One arginine stands out on this target: it sits on an exposed strand, and the starting binder holds it from several sides at once. The target is a DUF1902 domain-containing protein from Rodentibacter myodis, and the binder is a nanobody. The structures are computed, and the binding changes are likewise a model's predictions, not observations. Residues are numbered sequentially along each chain, not by an antibody scheme.

Target sequence: MSVKNRLDRINPPYLVEVMYDVEDNVPSWIGTCDKLRLVTEGRTYEELQERVWEIAPEMHELQGYGKESDNIRISFIQTESHTEHQRLEM

Starting binder: QVQLVESGGGLVQPGGSLRLSCVDSRSDFDPSEMNWYRQAPGKERELVAALFSSGRTFYADSVKGRFTISRDNAKNTVYLQMRDLKPEDTAVYYCNLILSRGGRVIPWGQGTQVTVSS

Predicted starting complex, target first:
């Protein structure tokens, strides 16, 4: 068992699902984490990740899971289908 | 410290409407995101709606088409317009704000009770 697998069992990361969307020619990266009750956006993937890191520690405490200073872990997951991938390349 | 104040809840019949308000008395806030949550008895708090500074909105599937989130910048107020209310919408409703810089979360207040009785 790898060190990473052991960490996932004892300190599981929050899973942030990431998707790319374009509405009225305005692109947006959307991140959601159901456990944190978190939804946020960024103009780039890097901006979205930064926004998530700014918000998640405070939501962690606000939800009663711990303290804002806790060393929380976050996994960013982007899932797309072949069709979705082709649309993004347009 | 000043907290957000939710209001506008009440008792309504199924099919009714309510408009919730969330007021921030801070003089220089600049939110990038405004959110409404709800918590029914014995259930976890859930996100209901979000309004981003871009104008983009997000709604939970259970309320899409019935609820509308909006804001009035002059009054530092966020609204949740609820229409076609159902008994399953019964909950305490809370708002929070996320500020533009630093991602600081302005936590919810005491909430406002919405009761939809059949």
């Amino acid at each position: 068992m790898s060190v990473k697998n052991r960490l996932d069992r004892i300190n599981p990361p929050y899973l942030v699902e990431v998707m790319y969307d374009v509405e009225d020619n305005v692109p947006s990266w959307i991140g959601t984490c159901d456990k944190l009750r978190l939804v946020t956006e960024g103009r780039t993937y890097e901006e979205l990740q930064e926004r998530v890191w700014e918000i998640a520690p405070e939501m962690h405490e606000l939800q009663g899971y711990g303290k804002e200073s806790d060393n929380i872990r976050i996994s960013f997951i982007q899932t797309e289908s072949h069709t979705e991938h082709q649309r993004l390349e347009m | 410290q000043v907290q957000l104040v939710e209001s506008g809840g009440g008792l309504v019949q199924p099919g009714g409407s309510l408009r919730l308000s969330c007021v921030d008395s801070r003089s220089d806030f600049d939110p990038s995101e405004m959110n409404w949550y709800r918590q029914a008895p014995g259930k976890e708090r859930e996100l209901v709606a979000a309004l981003f500074s871009s104008g983009r909105t997000f709604y939970a599937d259970s309320v899409k088409g019935r609820f509308t989130i909006s804001r009035d910048n002059a009054k530092n107020t966020v609204y949740l317009q609820m229409r076609d209310l159902k008994p399953e919408d019964t909950a305490v409703y809370y708002c929070n704000l996320i500020l533009s810089r630093g991602g600081r979360v302005i936590p919810w207040g005491q909430g406002t009770q919405v009761t939809v009785s059949s």

That arginine is the target's Arg37. The binder's framework residue Glu44 forms a salt bridge with it, Tyr37 hydrogen-bonds to its backbone, and Arg45 adds a backbone hydrogen bond. Nearby, CDR2 runs along target strands carrying Val39 and the acids Asp21, Glu23 and Glu41, with the binder's Arg56 among those acids. CDR3 lies over target helices, where Val105 meets Glu58 and Met59. The baseline is the starting design until a mutant replaces it.

**Mutant 1: F58Y**

Binding of this binder to the target, given F58Y, is predicted to stay level, so the baseline stands. Phe58, in CDR2, rests against the target's Val39. Tyr58 keeps that contact and adds Thr32. The aromatic ring survives the replacement, which probably explains why so little changes.

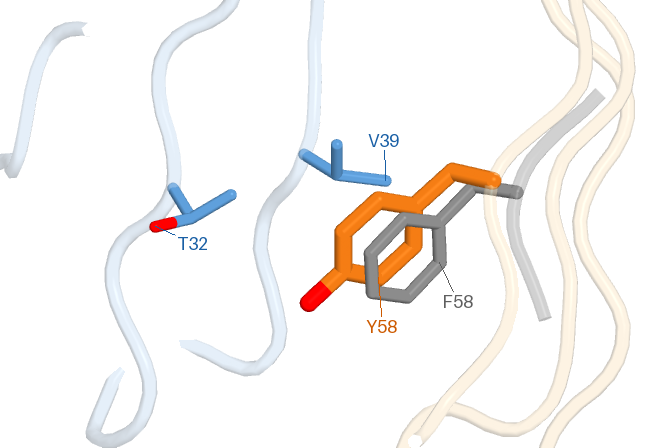
F58Y in close-up, with the old side chain gray, the new one orange, and the target's Thr32 and Val39 blue. Only one of the repeated predictions is pictured each time, with dashes for its possible hydrogen bonds; a bond that most other predictions lack is treated as absent in the text.

**Mutant 2: R56D**

R56D, when placed in the baseline, unfavorably shifts predicted binding to the target, and it is not kept. In CDR2, Arg56 forms salt bridges with the target's Asp21, Glu23 and Glu41. The model cannot place Asp56 reliably, so its contacts are unclear. The likely problem is charge: an acid now faces a cluster of acids.

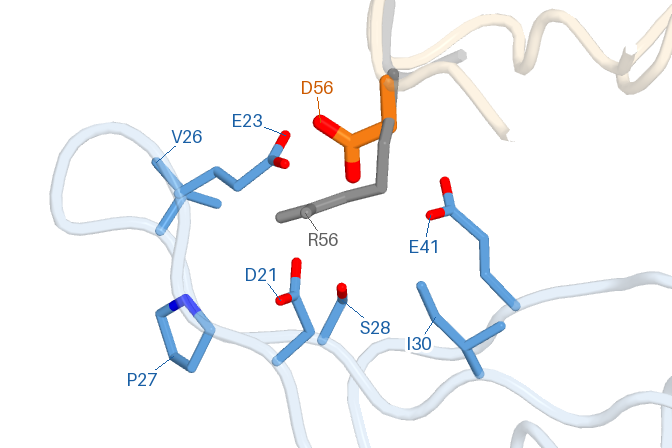
R56D in close-up, with the target's Asp21, Glu23, Val26, Pro27, Ser28, Ile30 and Glu41.

**Mutant 3: G103F**

When G103F is introduced into the baseline, predicted binding to the target declines, and the replacement is dropped. Gly103, in CDR3, makes only slight contact with the target's Arg51, Glu54, Ile55 and Glu58. Phe103 presses against Arg51 and Glu54. More contact does not help here, perhaps because a bulky greasy ring gains little beside two charged residues.

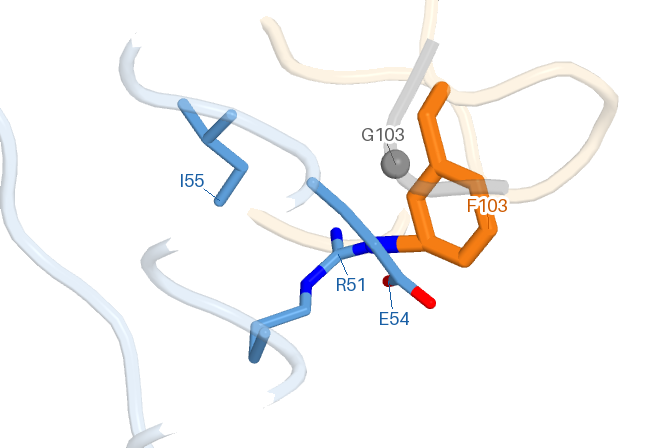
G103F in close-up, with the target's Arg51, Glu54 and Ile55.

**Mutant 4: F52T**

Binding of this binder to the target, given F52T, is predicted to rise, and Thr52 joins the baseline. In CDR2, Phe52 lies against the target's Val39, Thr40 and Glu41. Thr52 keeps only Glu41 but hydrogen-bonds to it. Nearby, Ser54 gains a backbone hydrogen bond to Glu41, and Ala50 now reaches Val39. A large aromatic ring may simply be too big for this spot.

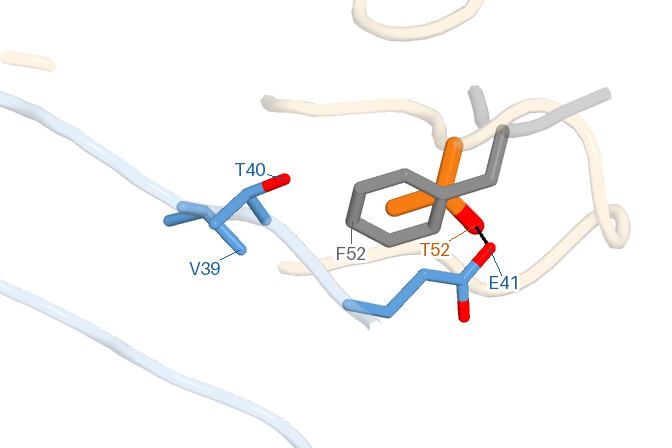
F52T in close-up, with the target's Val39, Thr40 and Glu41.

**Mutant 5: R56H**

R56H, when placed in the baseline, leaves predicted binding to the target about where it was, so Arg56 remains. The salt bridges to Asp21, Glu23 and Glu41 go. In their place, the His56 side chain hydrogen-bonds to the backbone of Asp21, Glu23 and Val26 and to the Asp21 side chain. Polar bonds and ring packing plausibly make up for the lost charge pairs.

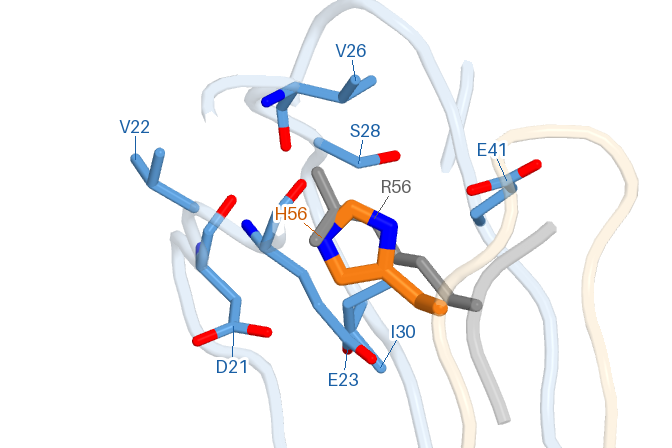
R56H in close-up, with the target's Asp21, Val22, Glu23, Val26, Ser28, Ile30 and Glu41.

**Mutant 6: S54G**

When S54G is introduced into the baseline, predicted binding to the target holds roughly steady, and Ser54 stays. This CDR2 serine bonds to the target's Glu41 through both its backbone and its side chain. Gly54 has no side chain to offer but keeps the backbone bond, which may be the part that matters more.

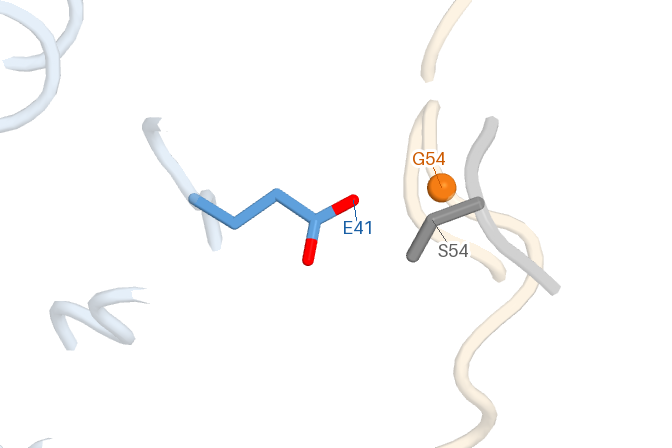
S54G in close-up, with the target's Glu41.

**Mutant 7: G103M**

Binding of this binder to the target, given G103M, is predicted to drop, and Gly103 is retained. Like the phenylalanine tried here earlier, Met103 packs against the target's Arg51 and Glu54. Meanwhile its CDR3 neighbors Leu99 and Ser100 lose their backbone hydrogen bonds to Arg51. A large side chain at 103 seems to cost the loop more than it earns.

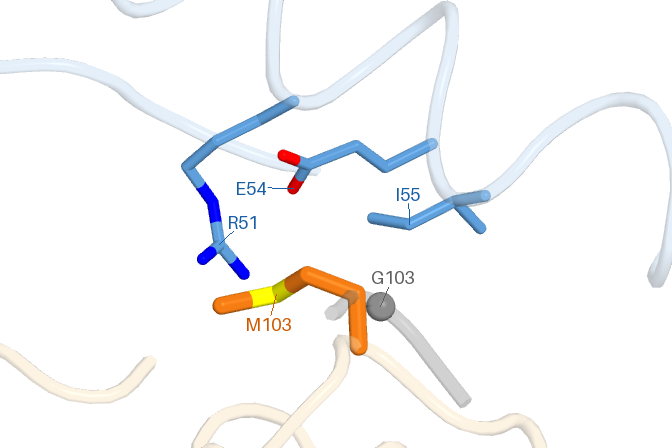
G103M in close-up, with the target's Arg51, Glu54 and Ile55.

**Mutant 8: N96D**

N96D, when placed in the baseline, shifts predicted binding to the target strongly in the unfavorable direction, and it is not carried forward. Asn96, in CDR3, lies lightly against the target's Met59 and Leu62. Asp96 forms a salt bridge with Arg37, but Glu44 loses its own, and Leu47 no longer packs there. The new acid appears to compete for an arginine that is already paired.

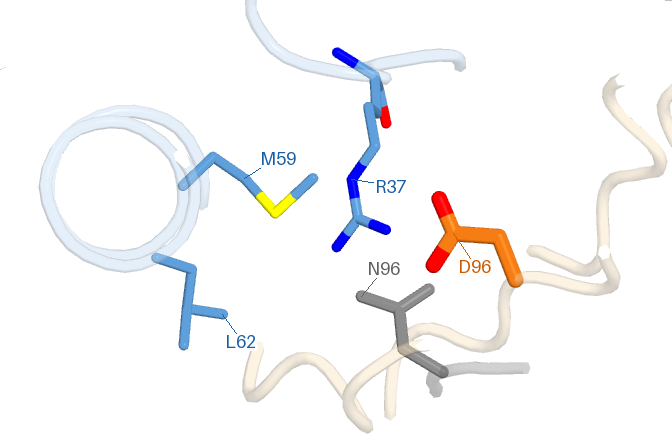
N96D in close-up, with the target's Arg37, Met59 and Leu62.

**Mutant 9: S53T/F58L**

When S53T/F58L is introduced into the baseline, predicted binding to the target declines sharply, and neither replacement is kept. Both sit in CDR2. Thr53 touches Glu41 as lightly as Ser53 did, while Leu58 gives up Val39 for Met19 and keeps Ile30. Around Arg37, the Glu44 salt bridge and the Arg45 backbone bond disappear. Losing the aromatic ring at 58 may contribute, but the pair cannot be separated.

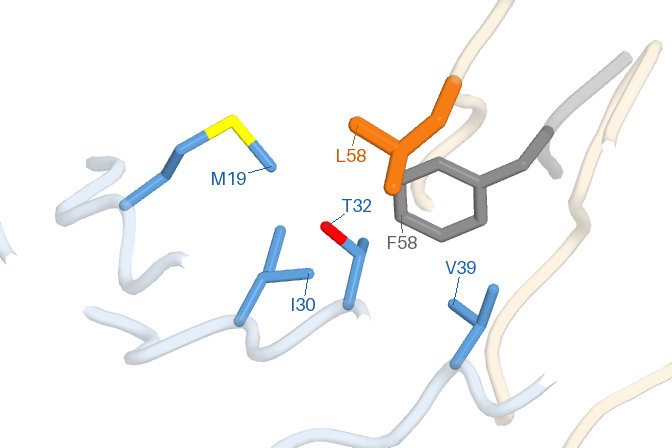
F58L in close-up, with the target's Met19, Ile30, Thr32 and Val39.

**Mutant 10: R56H/V105I**

Binding of this binder to the target, given R56H/V105I, is predicted to rise, and both replacements enter the baseline. His56 again bonds to the backbone of Asp21, Glu23 and Val26. In CDR3, Ile105 keeps Val105's contacts with Glu58 and Met59 and adds Leu62. R56H alone was about level on this same baseline, so the gain seems to need V105I, whose extra greasy bulk suits Leu62. V105I alone is untested.

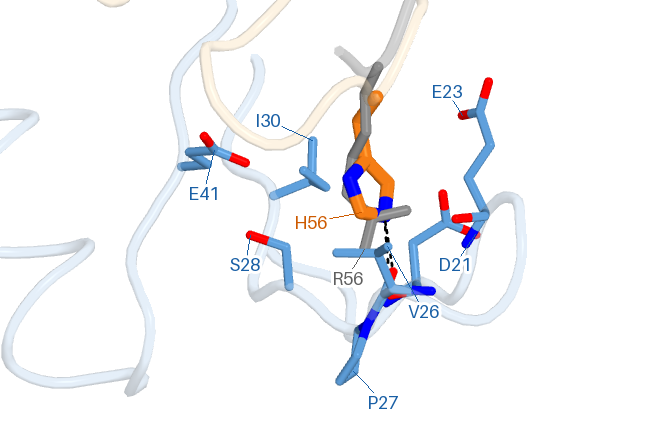
R56H in close-up, with the target's Asp21, Glu23, Val26, Pro27, Ser28, Ile30 and Glu41.

**Mutant 11: H56L/G102Y**

H56L/G102Y, when placed in the baseline, shifts predicted binding to the target heavily the wrong way, so both are rejected. Leu56 keeps only Ile30 and loses every hydrogen bond His56 made. Tyr102, in CDR3, touches Arg51 and Glu54 no more than Gly102 did. A greasy side chain cannot answer the polar groups around 56, a likely factor, though the two replacements were made together.

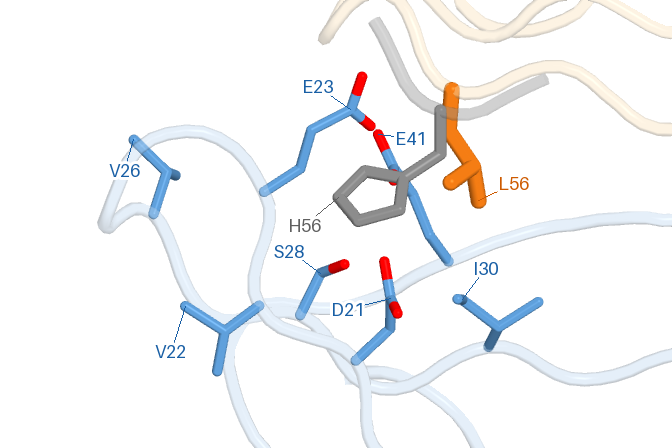
H56L in close-up, with the target's Asp21, Val22, Glu23, Val26, Ser28, Ile30 and Glu41.

**Mutant 12: F58Y**

When F58Y is introduced into the updated baseline, predicted binding to the target again holds about steady, and Phe58 stays. Both rings pack against Val39. The added hydroxyl finds no new partner, which fits the flat result.

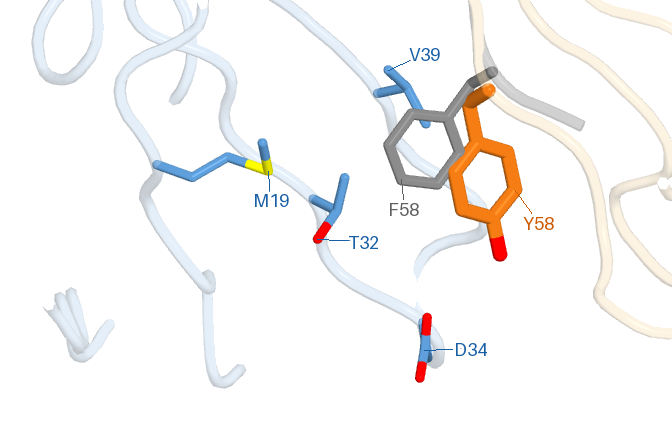
F58Y in the updated baseline, with the target's Met19, Thr32, Asp34 and Val39.

**Mutant 13: H56N**

Binding of this binder to the target, given H56N, is predicted to drop, so His56 remains. Asn56 hydrogen-bonds to Ser28 and Glu41 and still meets Ile30, but the bonds to the backbone of Asp21, Glu23 and Val26 are gone. Neighboring Thr57 also loses its bonds to Glu23. Asparagine is polar but smaller and lacks a ring, so it probably fills the site less well.

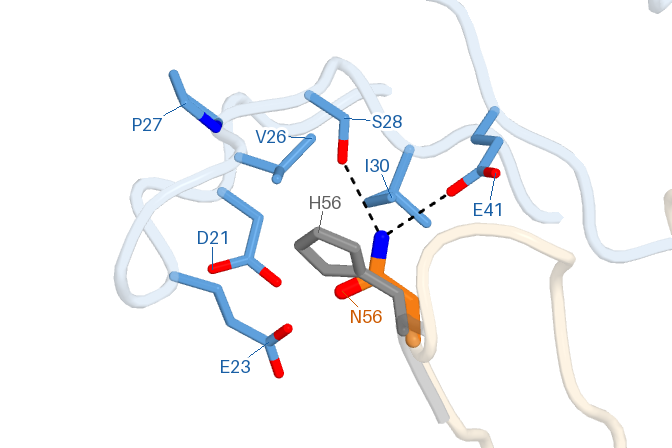
H56N in close-up, with the target's Asp21, Glu23, Val26, Pro27, Ser28, Ile30 and Glu41.

**Mutant 14: E33Q**

E33Q, when placed in the baseline, shifts predicted binding to the target far in the unfavorable direction, and Glu33 is kept. This CDR1 residue forms a salt bridge with the target's Arg51 and a hydrogen bond to Thr40. Gln33 bonds instead to the backbone of Val39. Glutamine is nearly the same size but uncharged, so the lost charge is the likeliest reason.

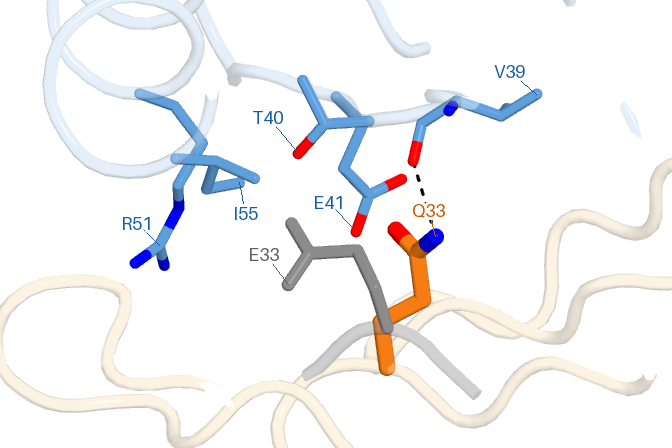
E33Q in close-up, with the target's Val39, Thr40, Glu41, Arg51 and Ile55.

**Mutant 15: T52L**

When T52L is introduced into the baseline, predicted binding to the target improves, and Leu52 is carried forward. Thr52's hydrogen bond to Glu41 goes, as does Ser32's to Arg51. In exchange, Leu52 covers Val39, Thr40 and Glu41. Leucine is greasy enough for Val39 yet less bulky than the original phenylalanine, which may be why it suits the spot.

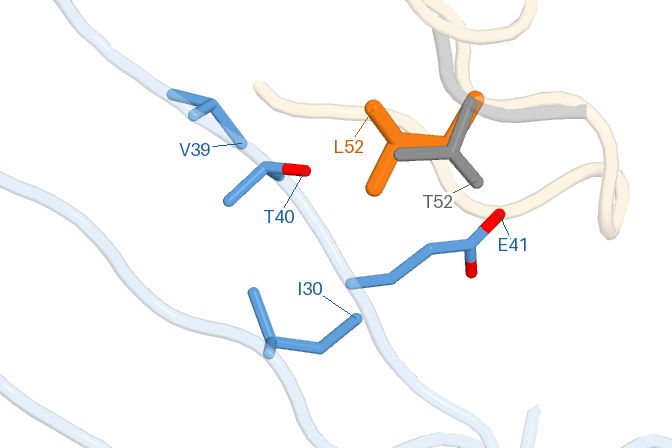
T52L in close-up, with the target's Ile30, Val39, Thr40 and Glu41.

**Mutant 16: L52R/G55T**

Binding of this binder to the target, given L52R/G55T, is predicted to drop steeply, so neither replacement is kept. Arg52 touches the same three residues as Leu52, and Thr55 stays as marginal to Glu23 as Gly55 was. Ala50 loses Val39, and Ser53 loses its backbone bond to Glu41. A charged side chain against Val39 is a plausible weakness, but the pair hides which replacement does the harm.

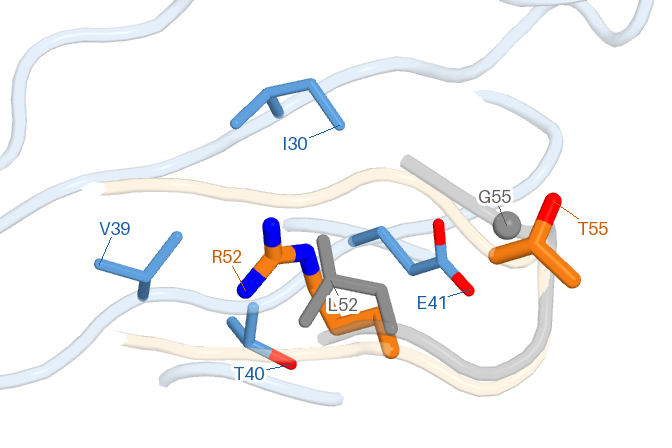
L52R/G55T in close-up, with the target's Ile30, Val39, Thr40 and Glu41.

**Mutant 17: S100Q/P107L**

S100Q/P107L, when placed in the baseline, shifts predicted binding to the target strongly for the worse, and both are dropped. In CDR3, Ser100 gives a backbone hydrogen bond to Arg51 that Gln100 loses. Leu107 no longer has the light contact Pro107 made with Leu62. Glu33 also loses its salt bridge with Arg51. The contacts do not show which replacement is responsible.

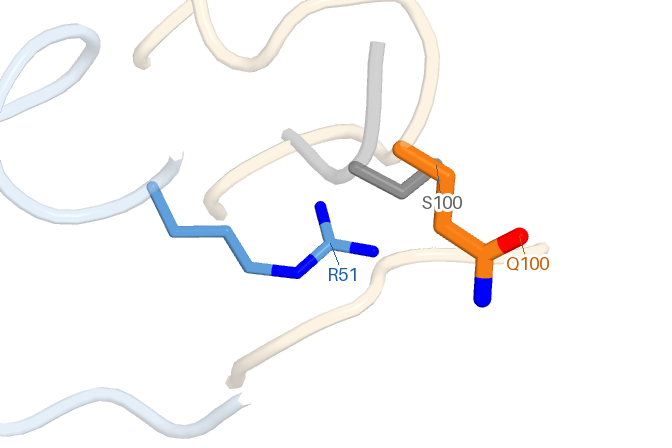
S100Q in close-up, with the target's Arg51.

**Mutant 18: H56G**

When H56G is introduced into the baseline, predicted binding to the target declines severely, and His56 stays. Its hydrogen bonds to Asp21 and the Val26 backbone vanish, along with its packing against Glu23, Ser28 and Ile30. Gly56 makes no lasting contact with the target. With no side chain, it has nothing to put in their place.

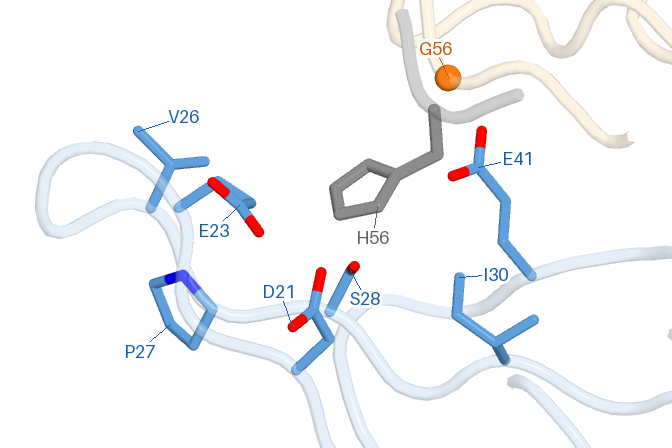
H56G in close-up, with the target's Asp21, Glu23, Val26, Pro27, Ser28, Ile30 and Glu41.

**The best design**

The overall best is the baseline set by T52L. It differs from the start by F52L/R56H/V105I, and its predicted binding is far stronger than the starting design's.

Final binder: QVQLVESGGGLVQPGGSLRLSCVDSRSDFDPSEMNWYRQAPGKERELVAALLSSGHTFYADSVKGRFTISRDNAKNTVYLQMRDLKPEDTAVYYCNLILSRGGRIIPWGQGTQVTVSS

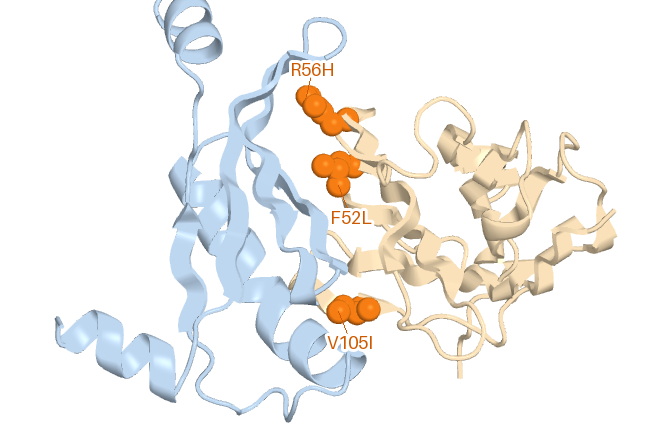
The whole final complex, with the target pale blue, the binder pale orange, and the side chains that differ from the start shown as orange spheres.

**What this target wants from a binder**

The predictions favor answering each patch of the target in kind. Arg37 wants an acid, supplied by Glu44, and a second acid nearby at 96 is predicted to hurt. Arg51 wants the full negative charge of Glu33, since the neutral glutamine does much worse.

Position 56, among Asp21, Glu23 and Val26, favors a sizeable side chain that can hydrogen-bond. Arginine and histidine come out about equal in the one direct comparison, while asparagine, aspartate and glycine all lose ground. Leucine also fared badly, though only alongside G102Y.

Against Val39, position 52 favors a mid-sized greasy side chain: threonine beats phenylalanine, and leucine beats threonine. Arginine there looks poor, but it was tried only with G55T. Position 58 accepts either phenylalanine or tyrosine, and leucine is doubtful because it came with S53T. At 54, serine and glycine are predicted to be nearly interchangeable.

Over the helices, isoleucine at 105 appears to suit Met59 and Leu62, with the caution that it was never tested alone. Gly103 is best left small, as both large replacements are predicted to weaken binding. Ser100 and Pro107 are safer unchanged, though which of them matters more remains open.